Substitutions in a minibinder against a Strongyloidea galectin

The starting design was a 63-residue helical minibinder that laid its first two helices across strands and adjoining loops of a galectin from Strongyloidea. All structures and binding outcomes described here were predicted computationally, and none was measured.

Target sequence: MIGMGAGVGPSPVIYNSATPAELHIPSFGNGKRVQLVLIPLPGASRFHVNLRTGSDIALHFNPRFDENAVVCNSTSNGGWLNEERAEMPFRTERVYTLEFVANYGQIQVLLNGAPLTSFSERLPSSEIHSVEIGGDVHVHSAHIH

Starting binder: QESEYEKEQLKQFLKAFKALLKTAKKYKYSPSEYKQIKKTLEKEFKSHFKDTKDGKYYEKLLQ

The two are predicted to dock like this:
Amino acid sequence: MIGMGAGVGPSPVIYNSATPAELHIPSFGNGKRVQLVLIPLPGASRFHVNLRTGSDIALHFNPRFDENAVVCNSTSNGGWLNEERAEMPFRTERVYTLEFVANYGQIQVLLNGAPLTSFSERLPSSEIHSVEIGGDVHVHSAHIH
Amino acid sequence: QESEYEKEQLKQFLKAFKALLKTAKKYKYSPSEYKQIKKTLEKEFKSHFKDTKDGKYYEKLLQ
Repeated sequence: MIGMGAGVGPSPVIYNSATPAELHIPSFGNGKRVQLVLIPLPGASRFHVNLRTGSDIALHFNPRFDENAVVCNSTSNGGWLNEERAEMPFRTERVYTLEFVANYGQIQVLLNGAPLTSFSERLPSSEIHSVEIGGDVHVHSAHIH
Repeated sequence: QESEYEKEQLKQFLKAFKALLKTAKKYKYSPSEYKQIKKTLEKEFKSHFKDTKDGKYYEKLLQ
């Protein structure tokens, strides 16, 4: 029994945190989702959510107030690949529920329960083992469902 | 044991809940924005605490 939780990770949920924040994902894939409740800070320039596979980022989700766009990308061998851009729905000082859901070959992004964008995977979503939140945002909560 | 873990999680949830409501009041959220926040908090509570003995406290916070 002892040792079954080898490398007992951080808490399965984060509440009321500044960035940077990180949450370990024991398994990510079919039927699992990352759920974040975020508040972009007054005067925010950018914030990001990274779904990581170790040294690479499977999805970099990057709302940019200074460009009025959501920018999505991934890395391979530490290098950025092609950007994909979507409409900017975020306002500063407002609460948003943001969800990332793996559906075979795609990571779906939902905002307040509605589809925002989808990102075609380059790395298997099953290899995602952490989520990082950074930039000009307050983390009300982060957990894996 | 899981009882102590659950108590700590509820404590952190309640702290974050109060902070979120304070933010909504500070920035004068509309009734629809406030309803969305309450819906979000109810969903979080149900996924973590729906079978706890503290259900009475949950009801007070969501009123």

On helix 1, binder Q12, F13 and A16 gathered around target Y15, while L20 lay against target I39, V95 and H140. Binder Y27, Y29, E33 and I37 met the target's E93–V95 loop, and E44 on helix 2 hydrogen-bonded to target S141. Each mutant was built on, and compared with, the current lead, the best design up to that point.

Grafting A19I onto the starting design loosened its predicted grip. Binder A19, on helix 1, had only grazed target N16. The mutant could not be placed reliably on the target, so its contacts offered no explanation, and it was set aside.

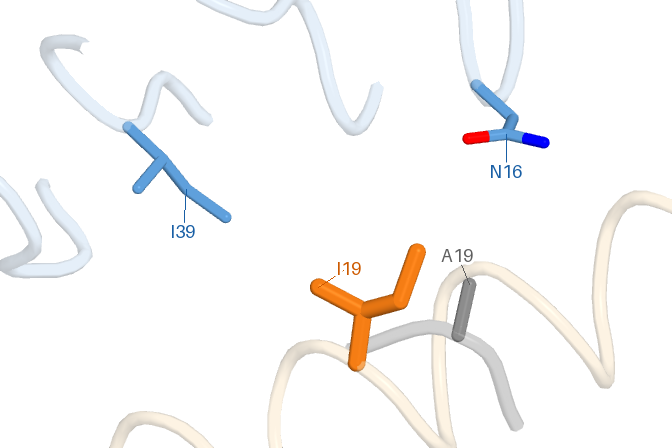
A19I near target N16 and I39, with the old side chain gray, the new one orange and target residues blue. These views use one predicted model apiece and draw its polar contacts as dashes; the description keeps to bonds found in a majority of the models.

Under F13I/L20M, predicted affinity went down. The substitutions removed the aromatic ring facing target Y15 and put a more flexible chain where leucine had met target I39, V95 and H140. Either could have disturbed packing, but no dependable complex emerged, and neither was kept.

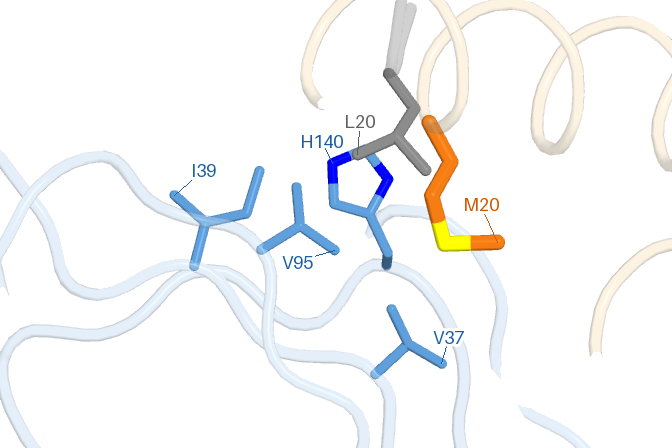
L20M with target V37, I39, V95 and H140.

With L10F/A19I/K53E swapped in, the design became a stronger predicted binder and the current lead. Binder positions 10 (helix 1) and 53 (a loop) had no persistent target contact before or after, and I19 merely brushed target N16, although binder F17 now settled against target H140. Since A19I alone had fared worse, the gain presumably required at least one of its companions, perhaps acting through the binder's fold.

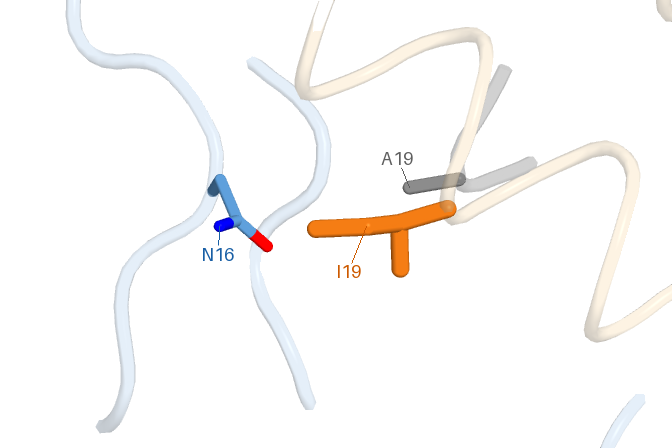
A19I beside target N16.

Adding Y27A improved the modelled grip, and it was carried forward. On helix 1, Y27 had rested on target E93 and made a backbone hydrogen bond to R94, whereas alanine scarcely reached either. Binder Q12 gained a hydrogen bond to target N16, and A16 moved from target Y15 to N16 and H140. Binder F17 lost its packing on H140, and Y29 its bond to the E93 backbone. Removing the ring may have let the helix reseat.

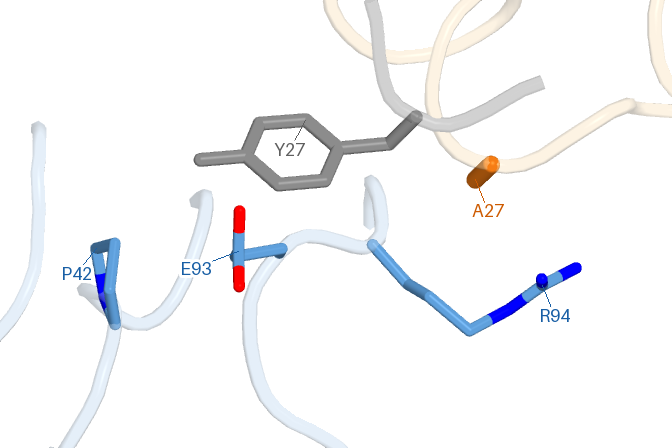
Y27A with target P42, E93 and R94.

Under F17A, computed affinity went up, giving a new lead. Both side chains at this helix 1 position only skimmed target H140, so direct contacts did not explain the gain.

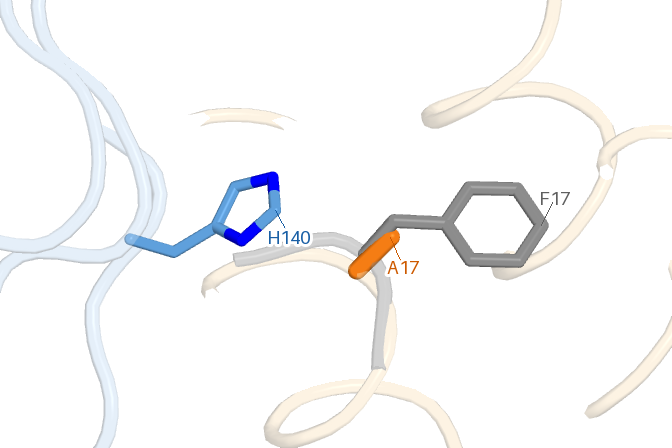
F17A beside target H140.

Swapping in A17Y produced a much weaker predicted binder, and alanine stayed. Tyrosine likewise hardly touched target H140, but binder Q9 lost a hydrogen bond to the target V13 backbone, Q12 its bond to target N16, and A16 its packing there. Backbone hydrogen bonds to target E93 and R94 returned, and binder T40 met target V37. Together with F17A, this suggested that a large ring here favored a poorer seating of helix 1.

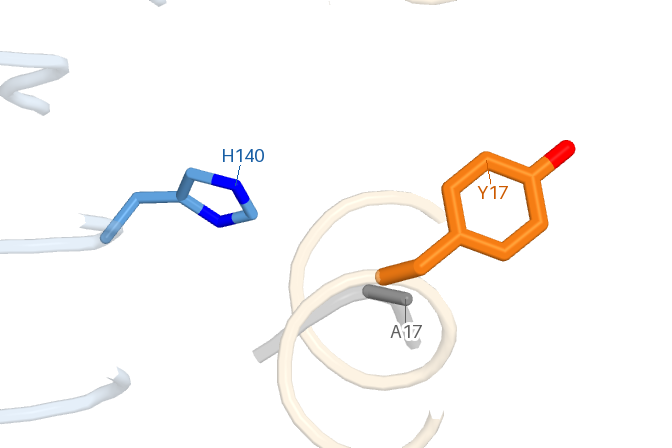
A17Y beside target H140.

Grafting A16S/Y58F onto the current lead tightened its predicted grip, and both were retained. Binder A16 had lain against target N16 and H140, with a backbone hydrogen bond to H140. Serine preserved that packing and hydrogen-bonded to both H138 and H140, as suits a small hydroxyl side chain among histidines. Binder F13 also gained contact with target H140, and T23 with target E93. Position 58, on helix 3, made no lasting target contact, so serine was the likelier contributor, though it was not tested alone.

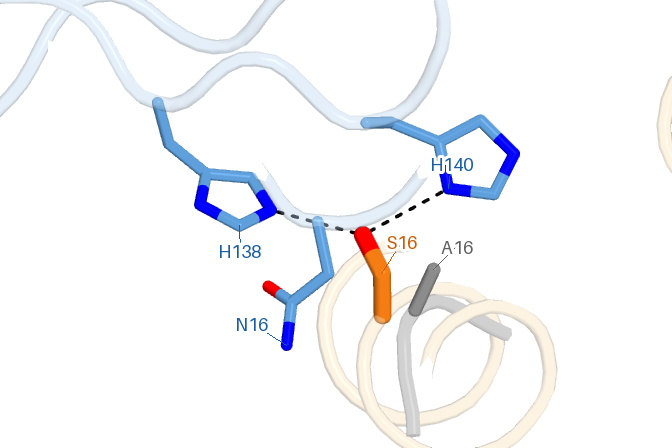
A16S with target N16, H138 and H140.

Under E44Q, predicted affinity held about steady, and the lead kept glutamate. Glutamine maintained the packing on target Y15 and the hydrogen bonds to H140 and S141, losing only the contact with H143. Hydrogen bonding therefore seemed to matter more here than negative charge.

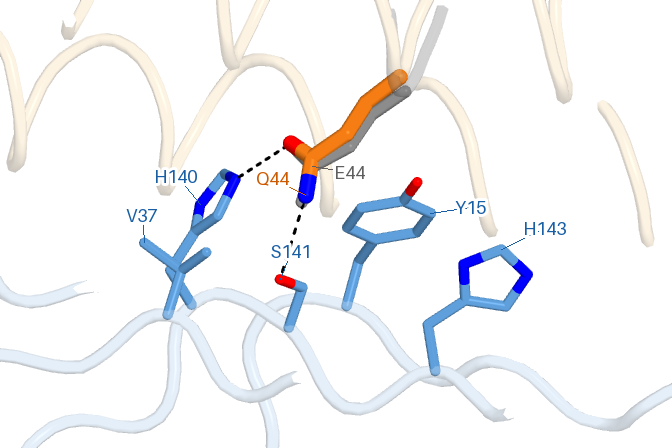
E44Q with target Y15, V37, H140, S141 and H143.

With F49L, the design ended up a weaker predicted binder and was dropped. Binder F49, in the loop after helix 2, had leaned on target Y15, which leucine did not consistently reach. Binder E44 also lost contact with Y15, and H48 with target V13, suggesting that the ring supported this whole edge of the interface.

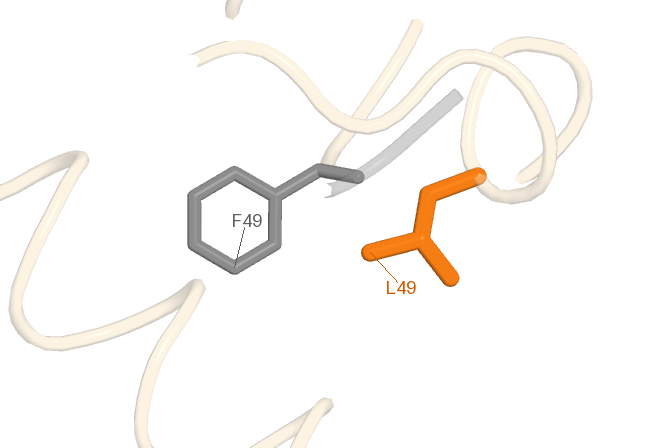
F49L, with the old binder laid onto the new pose and no target residue near enough to be drawn.

Introducing Q9V left the modelled grip essentially unchanged, and it was not adopted. On helix 1, Q9 had lightly touched target V13 and Y15. Valine instead met target M4, a plausible hydrophobic pairing, while binder Q12 lost its packing on target N16. The effects may have cancelled.

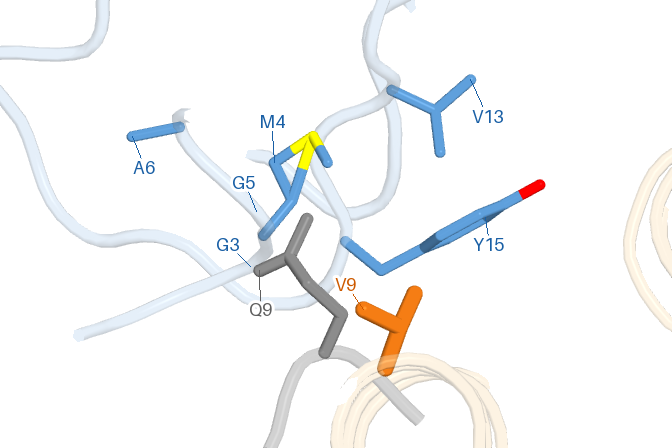
Q9V with nearby target residues, including M4, V13 and Y15.

Under E2W/F49V, computed affinity fell, and the lead stood. Neither glutamate nor tryptophan at the start of helix 1 engaged the target steadily, while V49 gave up the contact with target Y15. The resemblance to F49L pointed to the missing ring, although a cost from E2W could not be excluded.

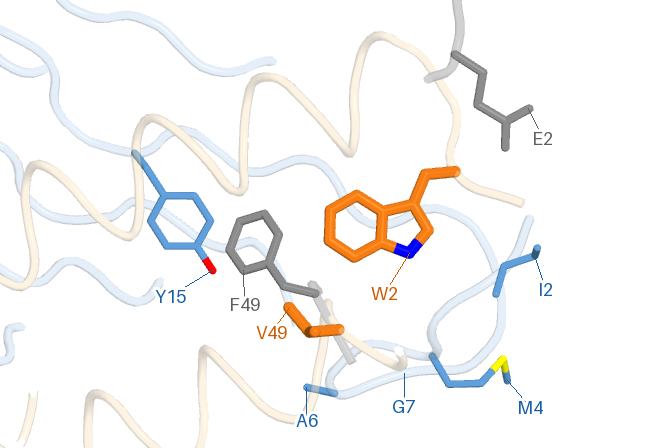
E2W/F49V with target I2, M4, A6, G7 and Y15.

Swapping in Q12H/E44Y/H48I gave a far weaker predicted binder, which had no reliable placement and was discarded. Binder Q12 had hydrogen-bonded to target N16, E44 had done so to target H140 and S141, and H48 on helix 2 had covered target V13. Disruption of those polar contacts was a plausible cause, but the substitutions could not be separated.

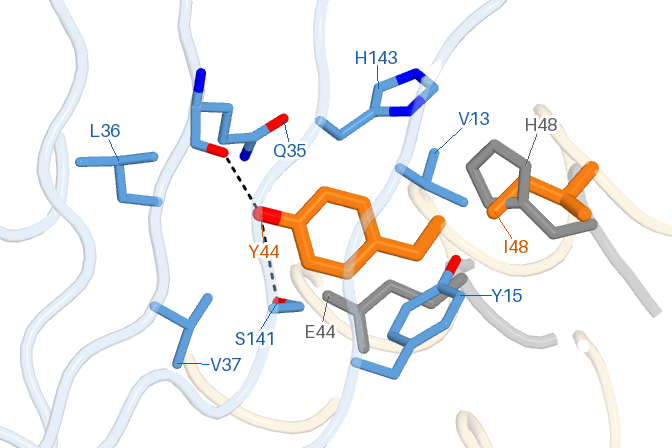
E44Y/H48I with nearby target residues, including V13, Y15, S141 and H143.

Grafting F13Y/L41F onto the current lead weakened its predicted hold, and neither was kept. On helix 2, F41 pressed against target H140, which leucine had only grazed. However, binder Y13 retained target Y15 while losing H140, and T23 slipped off target V95. Added bulk around H140 may have displaced existing packing.

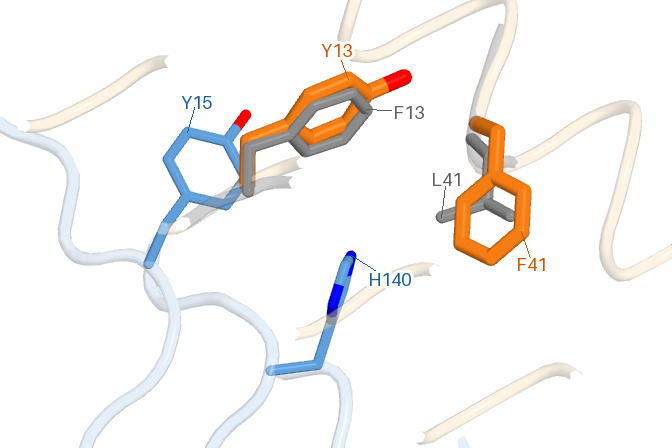
F13Y/L41F with target Y15 and H140.

Under Q12N/T23V/Y29D, expected affinity declined, leaving the lead as it was. The shorter binder N12 still touched target Y15 and N16 but lacked the hydrogen bond, while V23 on helix 1 matched threonine's contacts with target I39 and E93–V95. In the loop after helix 1, D29 formed salt bridges with target R91 and R94 in place of tyrosine's packing on R94 and bond to the V95 backbone. Binder A27 gained contact with R94, but K26 lost its salt bridge to target E93, and E44 and H48 left target Y15 and V13. The new charge pairs apparently did not offset the losses.

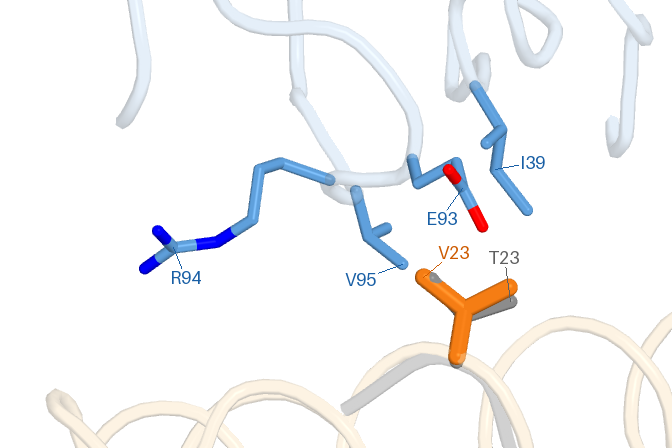
T23V with target I39, E93, R94 and V95.

With Y29K swapped in, the design was a weaker predicted binder, and tyrosine remained. Lysine forfeited the ring packing and the bond to the target V95 backbone, and brought positive charge close to target R94. The salt bridge from binder K26 to target E93 again disappeared. Since mutants with either charge at position 29 fared worse, losing tyrosine probably mattered beyond any repulsion.

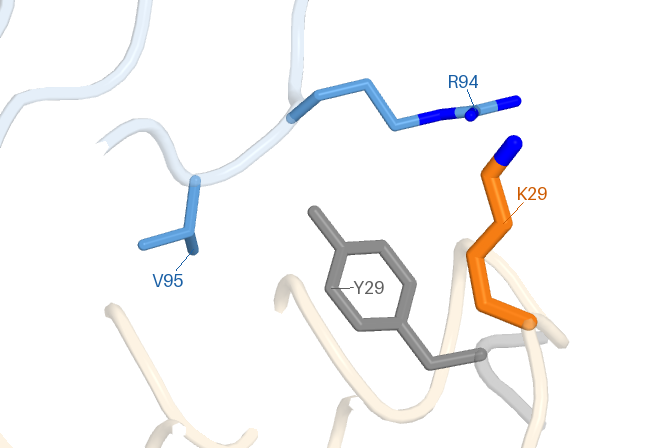
Y29K with target R94 and V95.

Adding K15L/A17K/E44L greatly loosened the predicted grip, and the mutant, which lacked a credible bound arrangement, was rejected. On helix 1, K15 and A17 had only brushed target N16 and H140, respectively. Leucine could not reproduce glutamate's side-chain hydrogen bonds at position 44, and lysine restored bulk at position 17, but neither explanation was isolated.

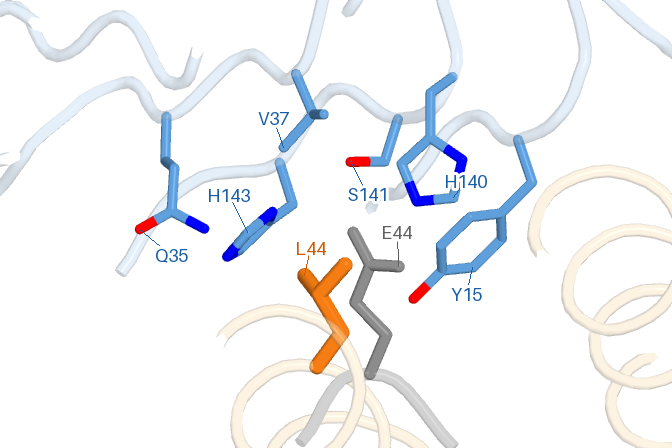
E44L with nearby target residues, including Y15, H140, S141 and H143.

The best design overall carried L10F/A16S/F17A/A19I/Y27A/K53E/Y58F. It was predicted to bind far better than the start, through a confidently modelled interface.

Final binder: QESEYEKEQFKQFLKSAKILLKTAKKAKYSPSEYKQIKKTLEKEFKSHFKDTEDGKYFEKLLQ

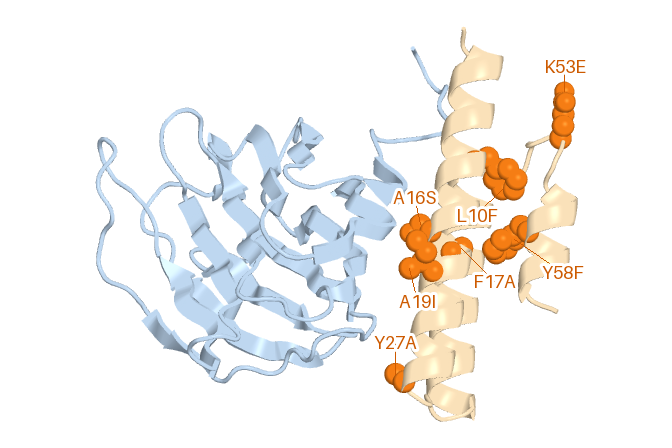
The final complex, with the target pale blue, the binder pale orange and side chains differing from the start as orange spheres.

Taken together, the predictions favored a binder that surrounded target Y15 with aromatic F13 and F49 and supplied hydrogen-bonding side chains nearby: Q12 for target N16, a small S16 for target H138 and H140, and glutamate or glutamine at 44 for target H140 and S141. Hydrophobic binder L20 and I37 covered the target's I39/V95 patch, with I19 on target H138 and H48 on target V13. The target's E93–V95 loop was held by a compact T23, a positive K26 and an aromatic, hydrogen-bonding Y29. The predictions preferred alanine to large rings at binder positions 17 and 27, and disfavored smaller aliphatic residues at 49 and charge at 29. Less certainly, because the substitutions came in groups, they argued against replacing Q12 or F13, or placing leucine or tyrosine at 44.